# Nanobody mutations against a Thermoprotei MoaD/ThiS family protein

The binder covers a largely hydrophobic patch of strands and loops, edged with charged side chains, on a MoaD/ThiS family protein from Thermoprotei. Nothing here is assayed: every structure and every effect on binding is a model's prediction.

Target sequence: MNNFIKIKVRYLGSLSIEITSEEEYTFDQEISLRDLLKKLLERHEKLERVISSKGDLKPGYMMFINEIDYQLIGLDYVFKESSEIVIMPISHGGDI

Starting nanobody: EVQLVESGGGLVQAGGSLRLSCVASGITIERRAMAWYRQPPGNERDWVATIFGRSTLYADSVKGRFTVSRDNAKNTLYLQMNSLEPEDTATYYCWDFDDEIWGQGTLVTVSS

The two are predicted to dock like this:
């Protein structure tokens, strides 16, 4: 019995231009939020200003898992079902 | 076309309260990440609060004093500002992360 988890990642604000507007990952085993963030960084080197090498979000950014603030969920959360992640900047809301 | 129209700003004494409104048209705000920013005189715009789904987030400087909310039936975003301080003086802007649209802003002046 193989269970596949699909995670859609949306990048808003300036990230949509610098990275991409959205992308999808498919996993055949459970993955934590921390490990997902590390995989995002592996795919997109430009996310180094957003995601630490330890799989944490850097200051100046917000992240929501199914519209829930990741800070209420925690980085050790293990995805059990297909989900949507939204990442956006908070500093300055876009210069000028 | 998408428009965000802020209102409710004005002059208030320190310790007072104001409620700002942002009426949206051309979009439905219910499932969007929406935010309030403010621009103090002579400074850059600073993030104040974000609402997305049932989640709300606040800058440390306003936690416990400001509350962001929305009325989906009126397609309106709110910012309830309590215990206002002179440092809260700024033009307040509504922001839509999906369309990257600013409103025109509403001025809040807090006097001591």
């Amino acid at each position: 019995m193989n269970n596949f988890i699909k995670i859609k990642v949306r990048y808003l604000g300036s990230l949509s231009i610098e990275i991409t507007s959205e992308e999808e990952y498919t996993f055949d085993q459970e993955i934590s939020l921390r490990d997902l963030l590390k995989k995002l960084l592996e795919r997109h080197e430009k996310l180094e200003r957003v995601i630490s090498s330890k799989g944490d979000l850097k200051p100046g950014y917000m992240m929501f898992i199914n519209e829930i603030d990741y800070q209420l969920i925690g980085l050790d959360y293990v995805f059990k079902e297909s989900s949507e992640i939204v990442i956006m900047p908070i500093s300055h809301g876009g210069d000028i | 076309e998408v428009q965000l129209v802020e209102s409710g700003g004005g002059l208030v004494q320190a310790g007072g309260s104001l409620r700002l409104s942002c009426v949206a048209s051309g979009i439905t705000i219910e499932r969007r990440a929406m935010a309030w920013y403010r621009q103090p005189p002579g400074n850059e715009r600073d993030w104040v609060a974000t609402i997305f789904g049932r989640s709300t987030l606040y800058a440390d400087s306003v936690k416990g004093r400001f509350t962001v909310s929305r009325d989906n039936a009126k397609n309106t975003l709110y910012l309830q500002m309590n215990s206002l301080e002179p440092e809260d003086t700024a033009t307040y802007y509504c922001w839509d992360f999906d369309d990257e649209i600013w409103g025109q802003g509403t001025l809040v002046t807090v006097s001591s």

Numbering is sequential along each chain and follows no antibody scheme. All mutations are in the binder, and each candidate is built on and compared with the template, the best design so far.

## Lysine in place of Arg32, valine in place of Thr50

Arg32 in CDR1 has no lasting target contact, while Thr50 in CDR2 rests on target Met62. Introduced into the starting design, the pair produces a predicted gain in binding and forms the new template. Lys32 stays free, Val50 keeps the methionine contact, and framework Tyr37 moves from target His92 to Ile96. These contacts do not clearly explain the gain.

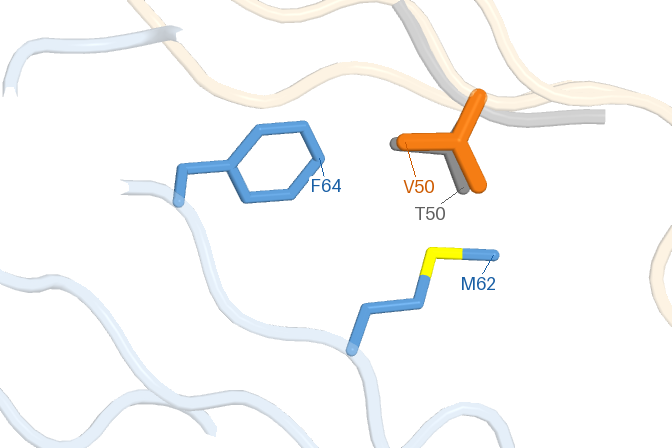
Valine (orange) in place of Thr50 (gray), with target Met62 and Phe64 (blue). The close-ups each come from a single predicted structure, whose polar contacts are dashed; the text counts only contacts that most of the models share.

## Glycine in place of Val50, asparagine in place of Gly53

In CDR2, Val50 meets target Met62 and Gly53 grazes target Glu67. Under these mutations, predicted affinity goes down sharply. No reliable pose emerges, perhaps because glycine leaves a hollow over the methionine or asparagine strains the loop.

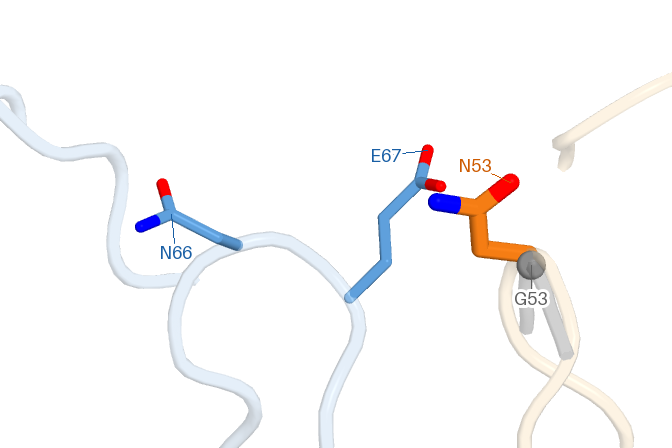
Asparagine in place of Gly53, overlaid on the earlier pose near target Asn66 and Glu67.

## Histidine in place of Ser55, leucine in place of Phe97

Ser55 in CDR2 touches target Phe64 and hydrogen-bonds to the target backbone at Glu67 and Asp69. Phe97 in CDR3 covers target Leu12, Met88 and Ile90. With the binder so modified, its computed affinity falls steeply. The pose shifts, His55 loses the hydrogen bonds, and Leu97 retains only target Leu12. Either loss could be responsible.

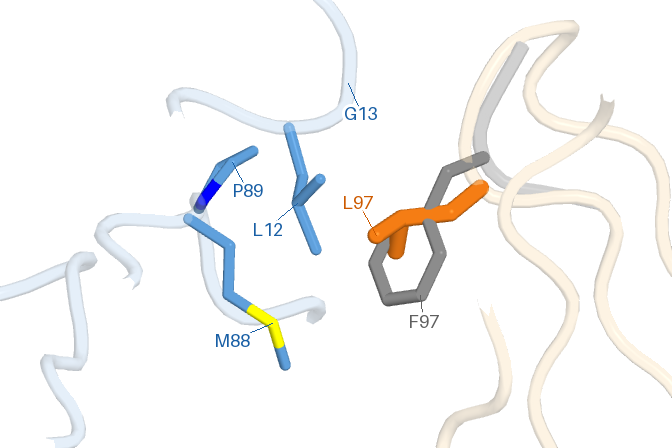
Leucine in place of Phe97 near target Leu12 and Met88, with the old binder overlaid on the new pose.

## Threonine in place of Val50, tyrosine in place of Phe52, asparagine in place of Asp98

Val50 touches target Met62, Phe52 in CDR2 lies against target Phe64, Glu67 and Val86, and Asp98 in CDR3 forms a salt bridge with target Arg10. Set against the template, this candidate's predicted affinity comes out behind. Thr50 and Tyr52 keep the same partners, but neutral Asn98 only brushes target Arg10 and Leu12, making the lost salt bridge the likeliest cause.

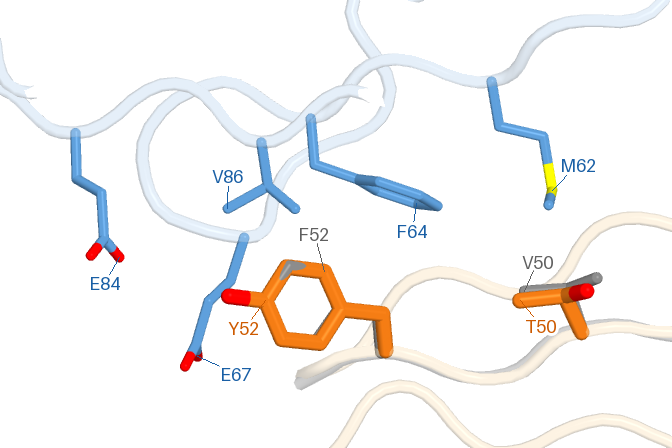
Tyrosine in place of Phe52 and threonine in place of Val50, with target Met62 and Phe64.

## Histidine in place of Arg31, phenylalanine in place of Val50, lysine in place of Phe52

Arg31 in CDR1 grazes target Glu67, while Val50 and Phe52 cover target Met62, Phe64, Glu67 and Val86. Introduced into the template, the mutations produce a large loss in modelled binding. The binder cannot be placed with confidence. Crowding at position 50 and a charge on the hydrophobic patch are both plausible causes.

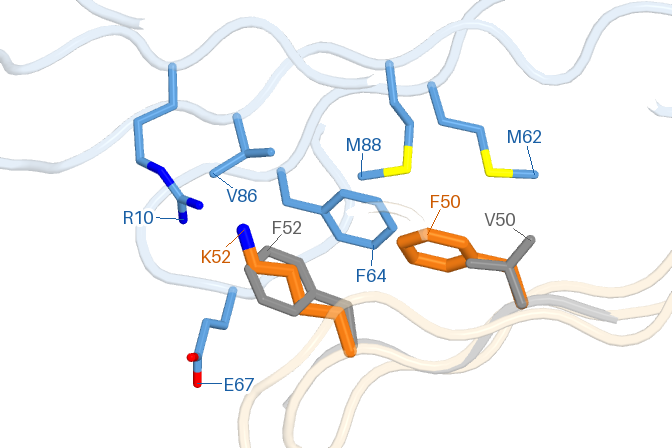
Lysine in place of Phe52 and phenylalanine in place of Val50, overlaid on the earlier pose near target Met62 and Phe64.

## Leucine in place of Phe52, lysine in place of Gly53, asparagine in place of Leu57

Phe52 and Leu57 in CDR2 share target Phe64, and Leu57 also reaches target Met62 and Asp69. Gly53 skims target Glu67. Under these mutations, expected affinity goes far down. The pose is uncertain, possibly because both partners of target Phe64 give up nonpolar surface.

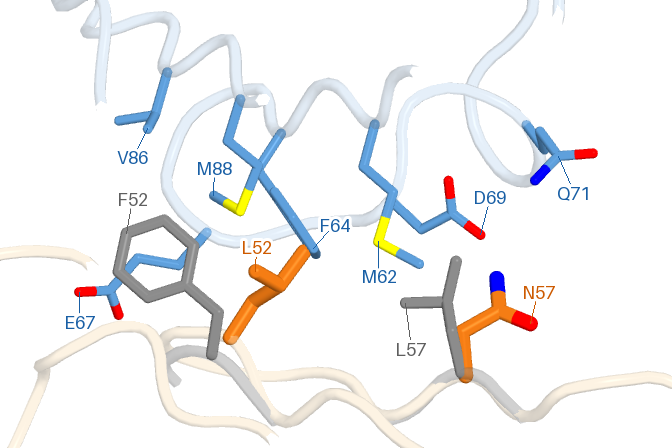
Asparagine in place of Leu57 and leucine in place of Phe52, overlaid on the earlier pose near target Met62, Phe64 and Asp69.

## Phenylalanine in place of Arg31, threonine in place of Phe52, tyrosine in place of Phe97

Arg31 brushes target Glu67, while Phe52 and Phe97 sit by target Phe64 and Met88, respectively. The modified binder's predicted affinity falls sharply. Phe31 remains peripheral, and Thr52 and Tyr97 hydrogen-bond to the target backbone at Glu67 and Pro89. However, position 52 loses target Val86, Ala33 loses target Met88, and Trp47 loses target Met62. The new bonds apparently cannot repay the lost packing.

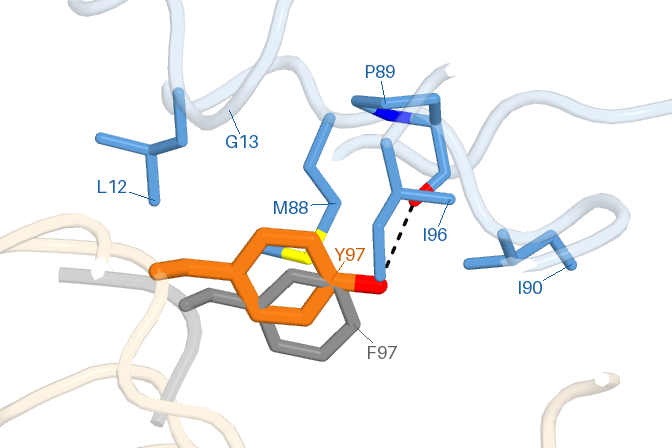
Tyrosine in place of Phe97, with target Leu12, Met88 and Pro89.

## Serine in place of Phe52, tyrosine in place of Phe97

Phe52 contacts target Phe64, Glu67 and Val86, and Phe97 contacts target Leu12, Met88 and Ile90. Once mutated, the binder is predicted to bind far more loosely. No dependable pose appears. Serine probably leaves the ring's space unfilled, though the added hydroxyl at position 97 may also hurt.

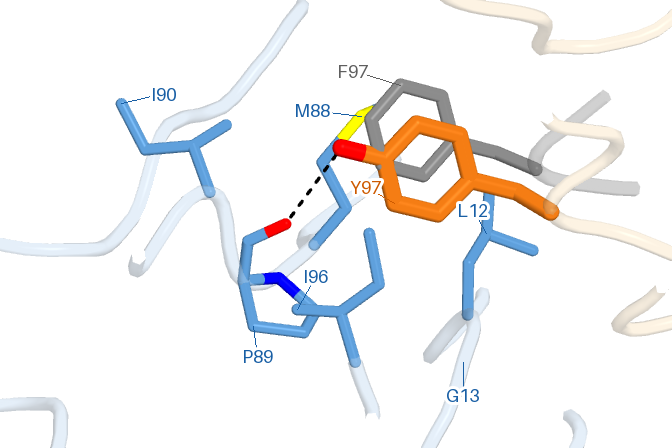
Tyrosine in place of Phe97, with target Leu12, Met88 and Ile90.

## Threonine in place of Val50, tyrosine in place of Phe52, methionine in place of Glu100

Val50 and Phe52 lie over target Met62 and Phe64, and Glu100 in CDR3 touches target Gly13. This candidate's computed affinity comes out ahead, and it becomes the template. Thr50 keeps target Met62, Tyr52 adds hydrogen bonds to target Arg10 and Glu84, and Met100 extends to target Ile17. The same CDR2 pair fares worse alongside Asn98, which suggests that keeping Asp98, replacing Glu100, or both make the difference.

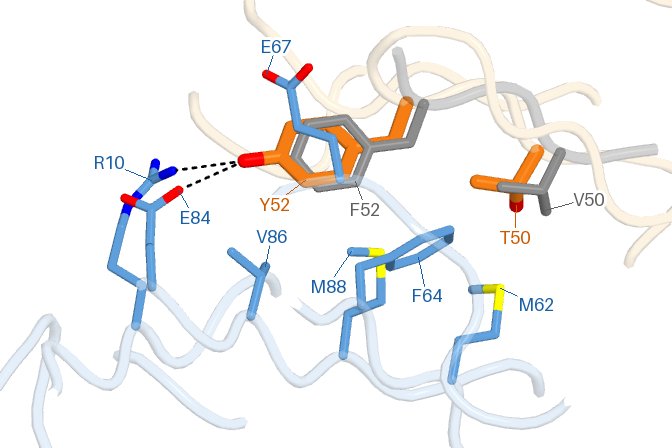
Tyrosine in place of Phe52 and threonine in place of Val50, with target Arg10, Met62 and Glu84.

## Aspartate in place of Ser55, valine in place of Leu57, leucine in place of Phe97

Ser55 bonds to the target backbone at Glu67 and Asp69, Leu57 touches target Met62, Phe64 and Asp69, and Phe97 now spans target Leu12, Met62, Met88 and Pro89. Together the mutations produce a large predicted loss in binding. Val57 keeps its partners, but Asp55 loses the bond to target Glu67 and sits near target Asp69, while Leu97 gives up target Met62 and Pro89. Charge repulsion and thinner packing may both contribute.

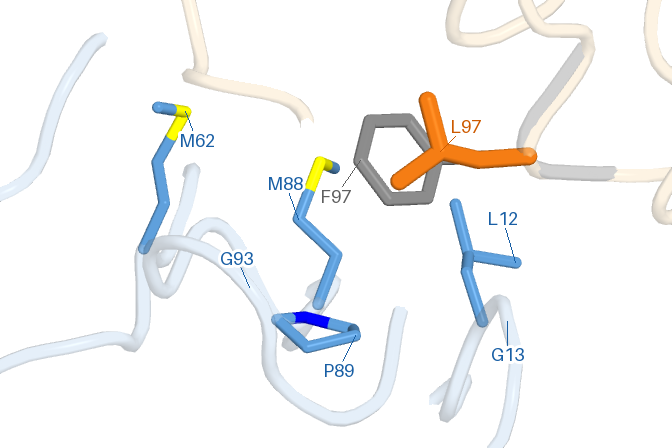
Leucine in place of Phe97, with target Met62, Met88 and Pro89.

## Serine in place of Thr50, methionine in place of Phe97

Thr50 and Phe97 both press on target Met62. Under these mutations, modelled affinity goes down steeply. Neither replacement holds that methionine, and Tyr37 and Ser55 lose hydrogen bonds to the target backbone at Ile90 and Asp69. Uncovering the methionine may loosen the wider interface.

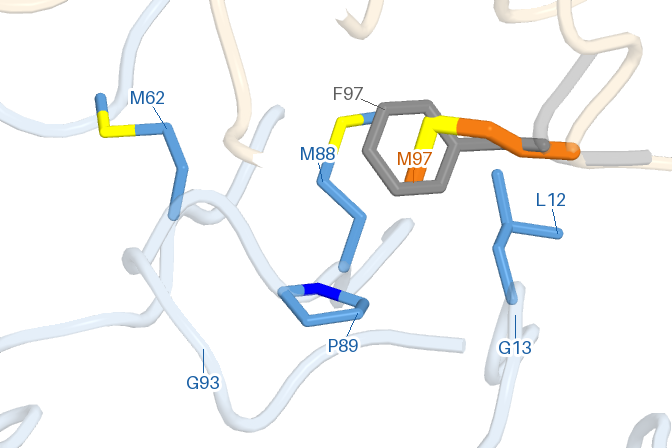
Methionine in place of Phe97, with target Leu12, Met62 and Met88.

## Alanine in place of Tyr52, lysine in place of Phe97, isoleucine in place of Met100

Tyr52 and Phe97 cover the patch around target Phe64 and Met88, and Met100 touches target Gly13 and Ile17. With these changes, predicted affinity falls a long way. No convincing pose remains, probably because both rings are gone and a charge faces nonpolar surface.

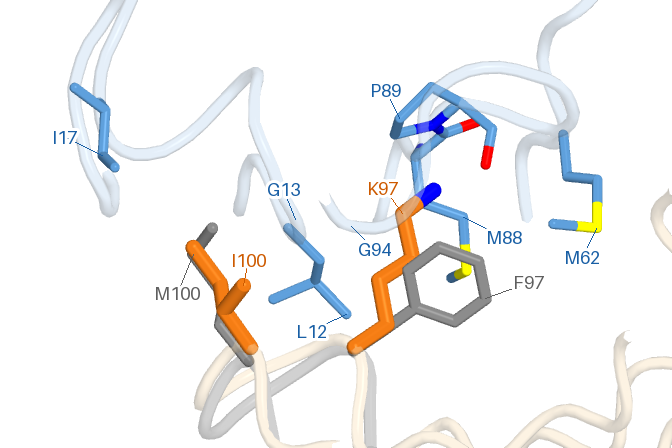
Lysine in place of Phe97 and isoleucine in place of Met100, overlaid on the earlier pose near target Ile17 and Met88.

## Asparagine in place of Arg31, arginine in place of Ala33, serine in place of Trp95

In CDR1, Arg31 skims target Glu67 and Ala33 fits against target Met88. Trp95 in CDR3 lies on target Gly93 and Gly94. Once mutated, the binder is expected to bind much more loosely. Its placement is unresolved. Arginine may be too large for alanine's space, and serine offers little of tryptophan's flat surface.

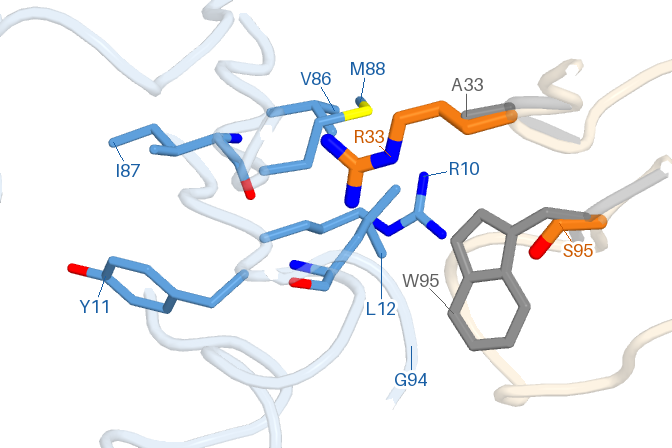
Arginine in place of Ala33 and serine in place of Trp95, overlaid on the earlier pose near target Met88 and Gly94.

## Phenylalanine in place of Tyr52, valine in place of Gly53, lysine in place of Met100

Tyr52 hydrogen-bonds to target Arg10 and Glu84, Gly53 grazes target Glu67, and Met100 meets target Gly13 and Ile17. This candidate's predicted affinity comes out ahead, making it the template. Phe52 keeps the ring's packing, Val53 settles against target Glu67, and Arg31 forms a salt bridge with that glutamate. Lys100 retains methionine's contacts and hydrogen-bonds to target Ser16. These additions seem to outweigh the lost tyrosine bonds.

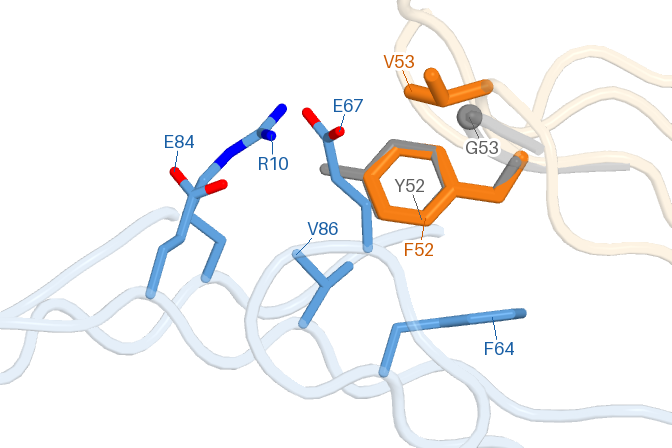
Phenylalanine in place of Tyr52 and valine in place of Gly53, with target Phe64, Glu67 and Val86.

## Lysine in place of Val53, histidine in place of Leu57, threonine in place of Lys100

Val53 rests on target Glu67, Leu57 on target Met62, Phe64 and Asp69, and Lys100 reaches target Gly13, Ser16 and Ile17. Introduced into the template, the mutations produce a large loss in computed binding. Without a trustworthy pose the cause is unclear, though polar histidine may suit leucine's nonpolar neighbors poorly.

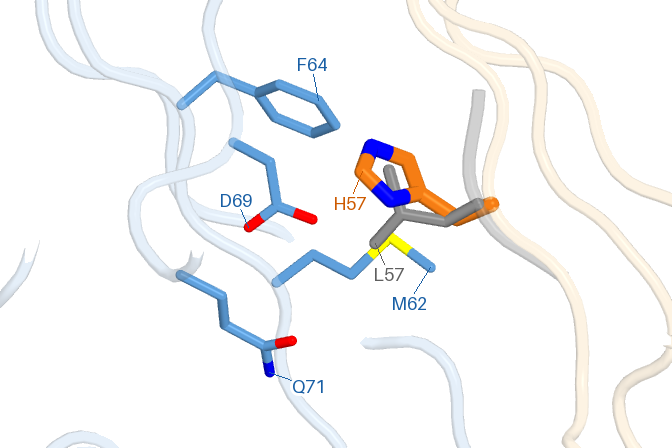
Histidine in place of Leu57, overlaid on the earlier pose near target Met62, Phe64 and Asp69.

## Tyrosine in place of Phe52, glycine in place of Val53, valine in place of Leu57

Phe52 and Leu57 flank target Phe64, and Val53 contacts target Glu67. Under these mutations, predicted affinity goes down. Tyr52 regains its bonds to target Arg10 and Glu84, and Val57 keeps leucine's partners, but Gly53 scarcely reaches the glutamate. The smaller side chains at positions 53 and 57 probably cost more than the hydroxyl returns.

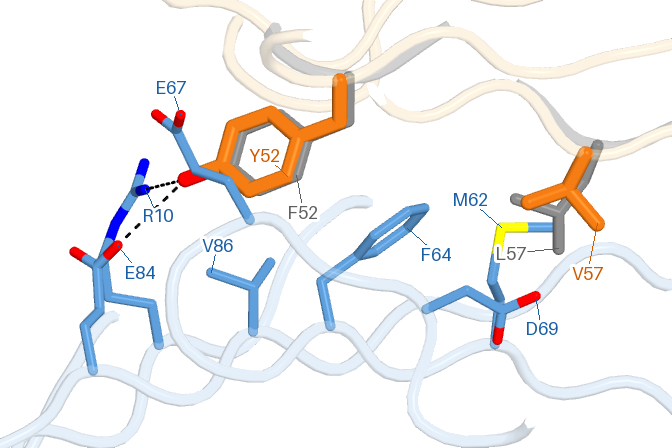
Tyrosine in place of Phe52 and valine in place of Leu57, with target Arg10, Phe64 and Glu84.

## Glutamate in place of Arg31, methionine in place of Phe52, tyrosine in place of Phe97

Arg31 pairs with target Glu67, while Phe52 and Phe97 cover the patch around target Phe64 and Met88. The modified binder's expected affinity falls sharply. No pose is well supported. Repulsion from the target glutamate and disturbed aromatic packing are both possible reasons.

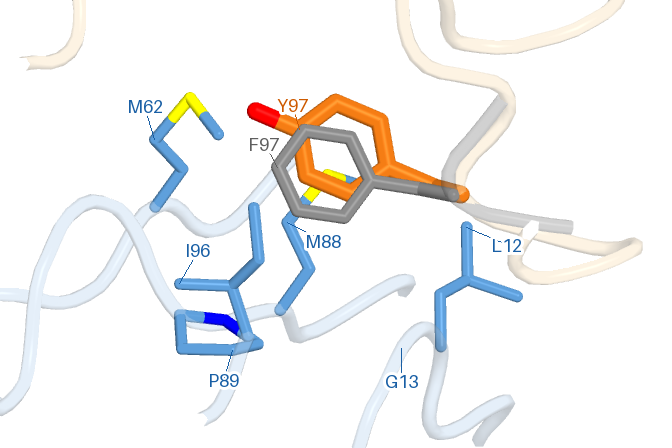
Tyrosine in place of Phe97, overlaid on the earlier pose near target Leu12, Met62 and Met88.

## What this target wants from a binder

The best design carries lysine in place of Arg32, valine in place of Gly53 and lysine in place of Glu100, and is predicted to bind far better than the start.

Final sequence: EVQLVESGGGLVQAGGSLRLSCVASGITIERKAMAWYRQPPGNERDWVATIFVRSTLYADSVKGRFTVSRDNAKNTLYLQMNSLEPEDTATYYCWDFDDKIWGQGTLVTVSS

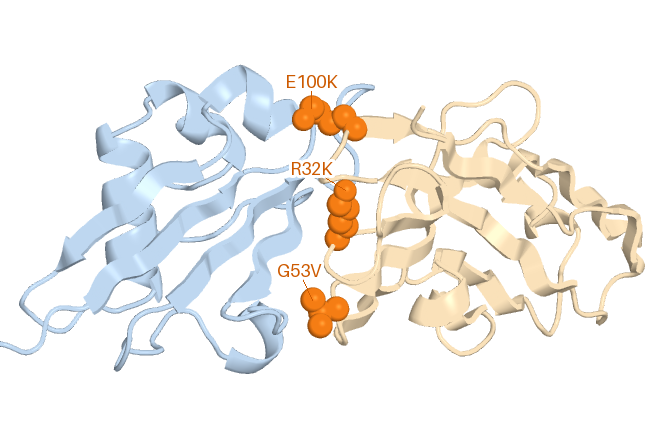
The final complex, with the target pale blue, the binder pale orange and side chains that differ from the start as orange spheres.

The predictions favor two aromatic anchors on the binder: phenylalanine or tyrosine at 52, over target Phe64 and Val86, and phenylalanine at 97, among target Leu12, Met62, Met88 and Pro89. Around them they favor alanine at 33, threonine or valine at 50, and leucine at 57, with Ser55 and Tyr37 bonding to the target backbone.

At the rim, the favored design pairs Asp98 with target Arg10, sets Arg31 and Val53 against target Glu67, and reaches target Ile17 with a long side chain at 100, where lysine and methionine both serve.

The predictions argue against removing either ring, putting charge or extra bulk on the hydrophobic patch, or facing target Glu67 and Asp69 with acidic residues. Every candidate combines mutations, so each single-position preference remains an inference.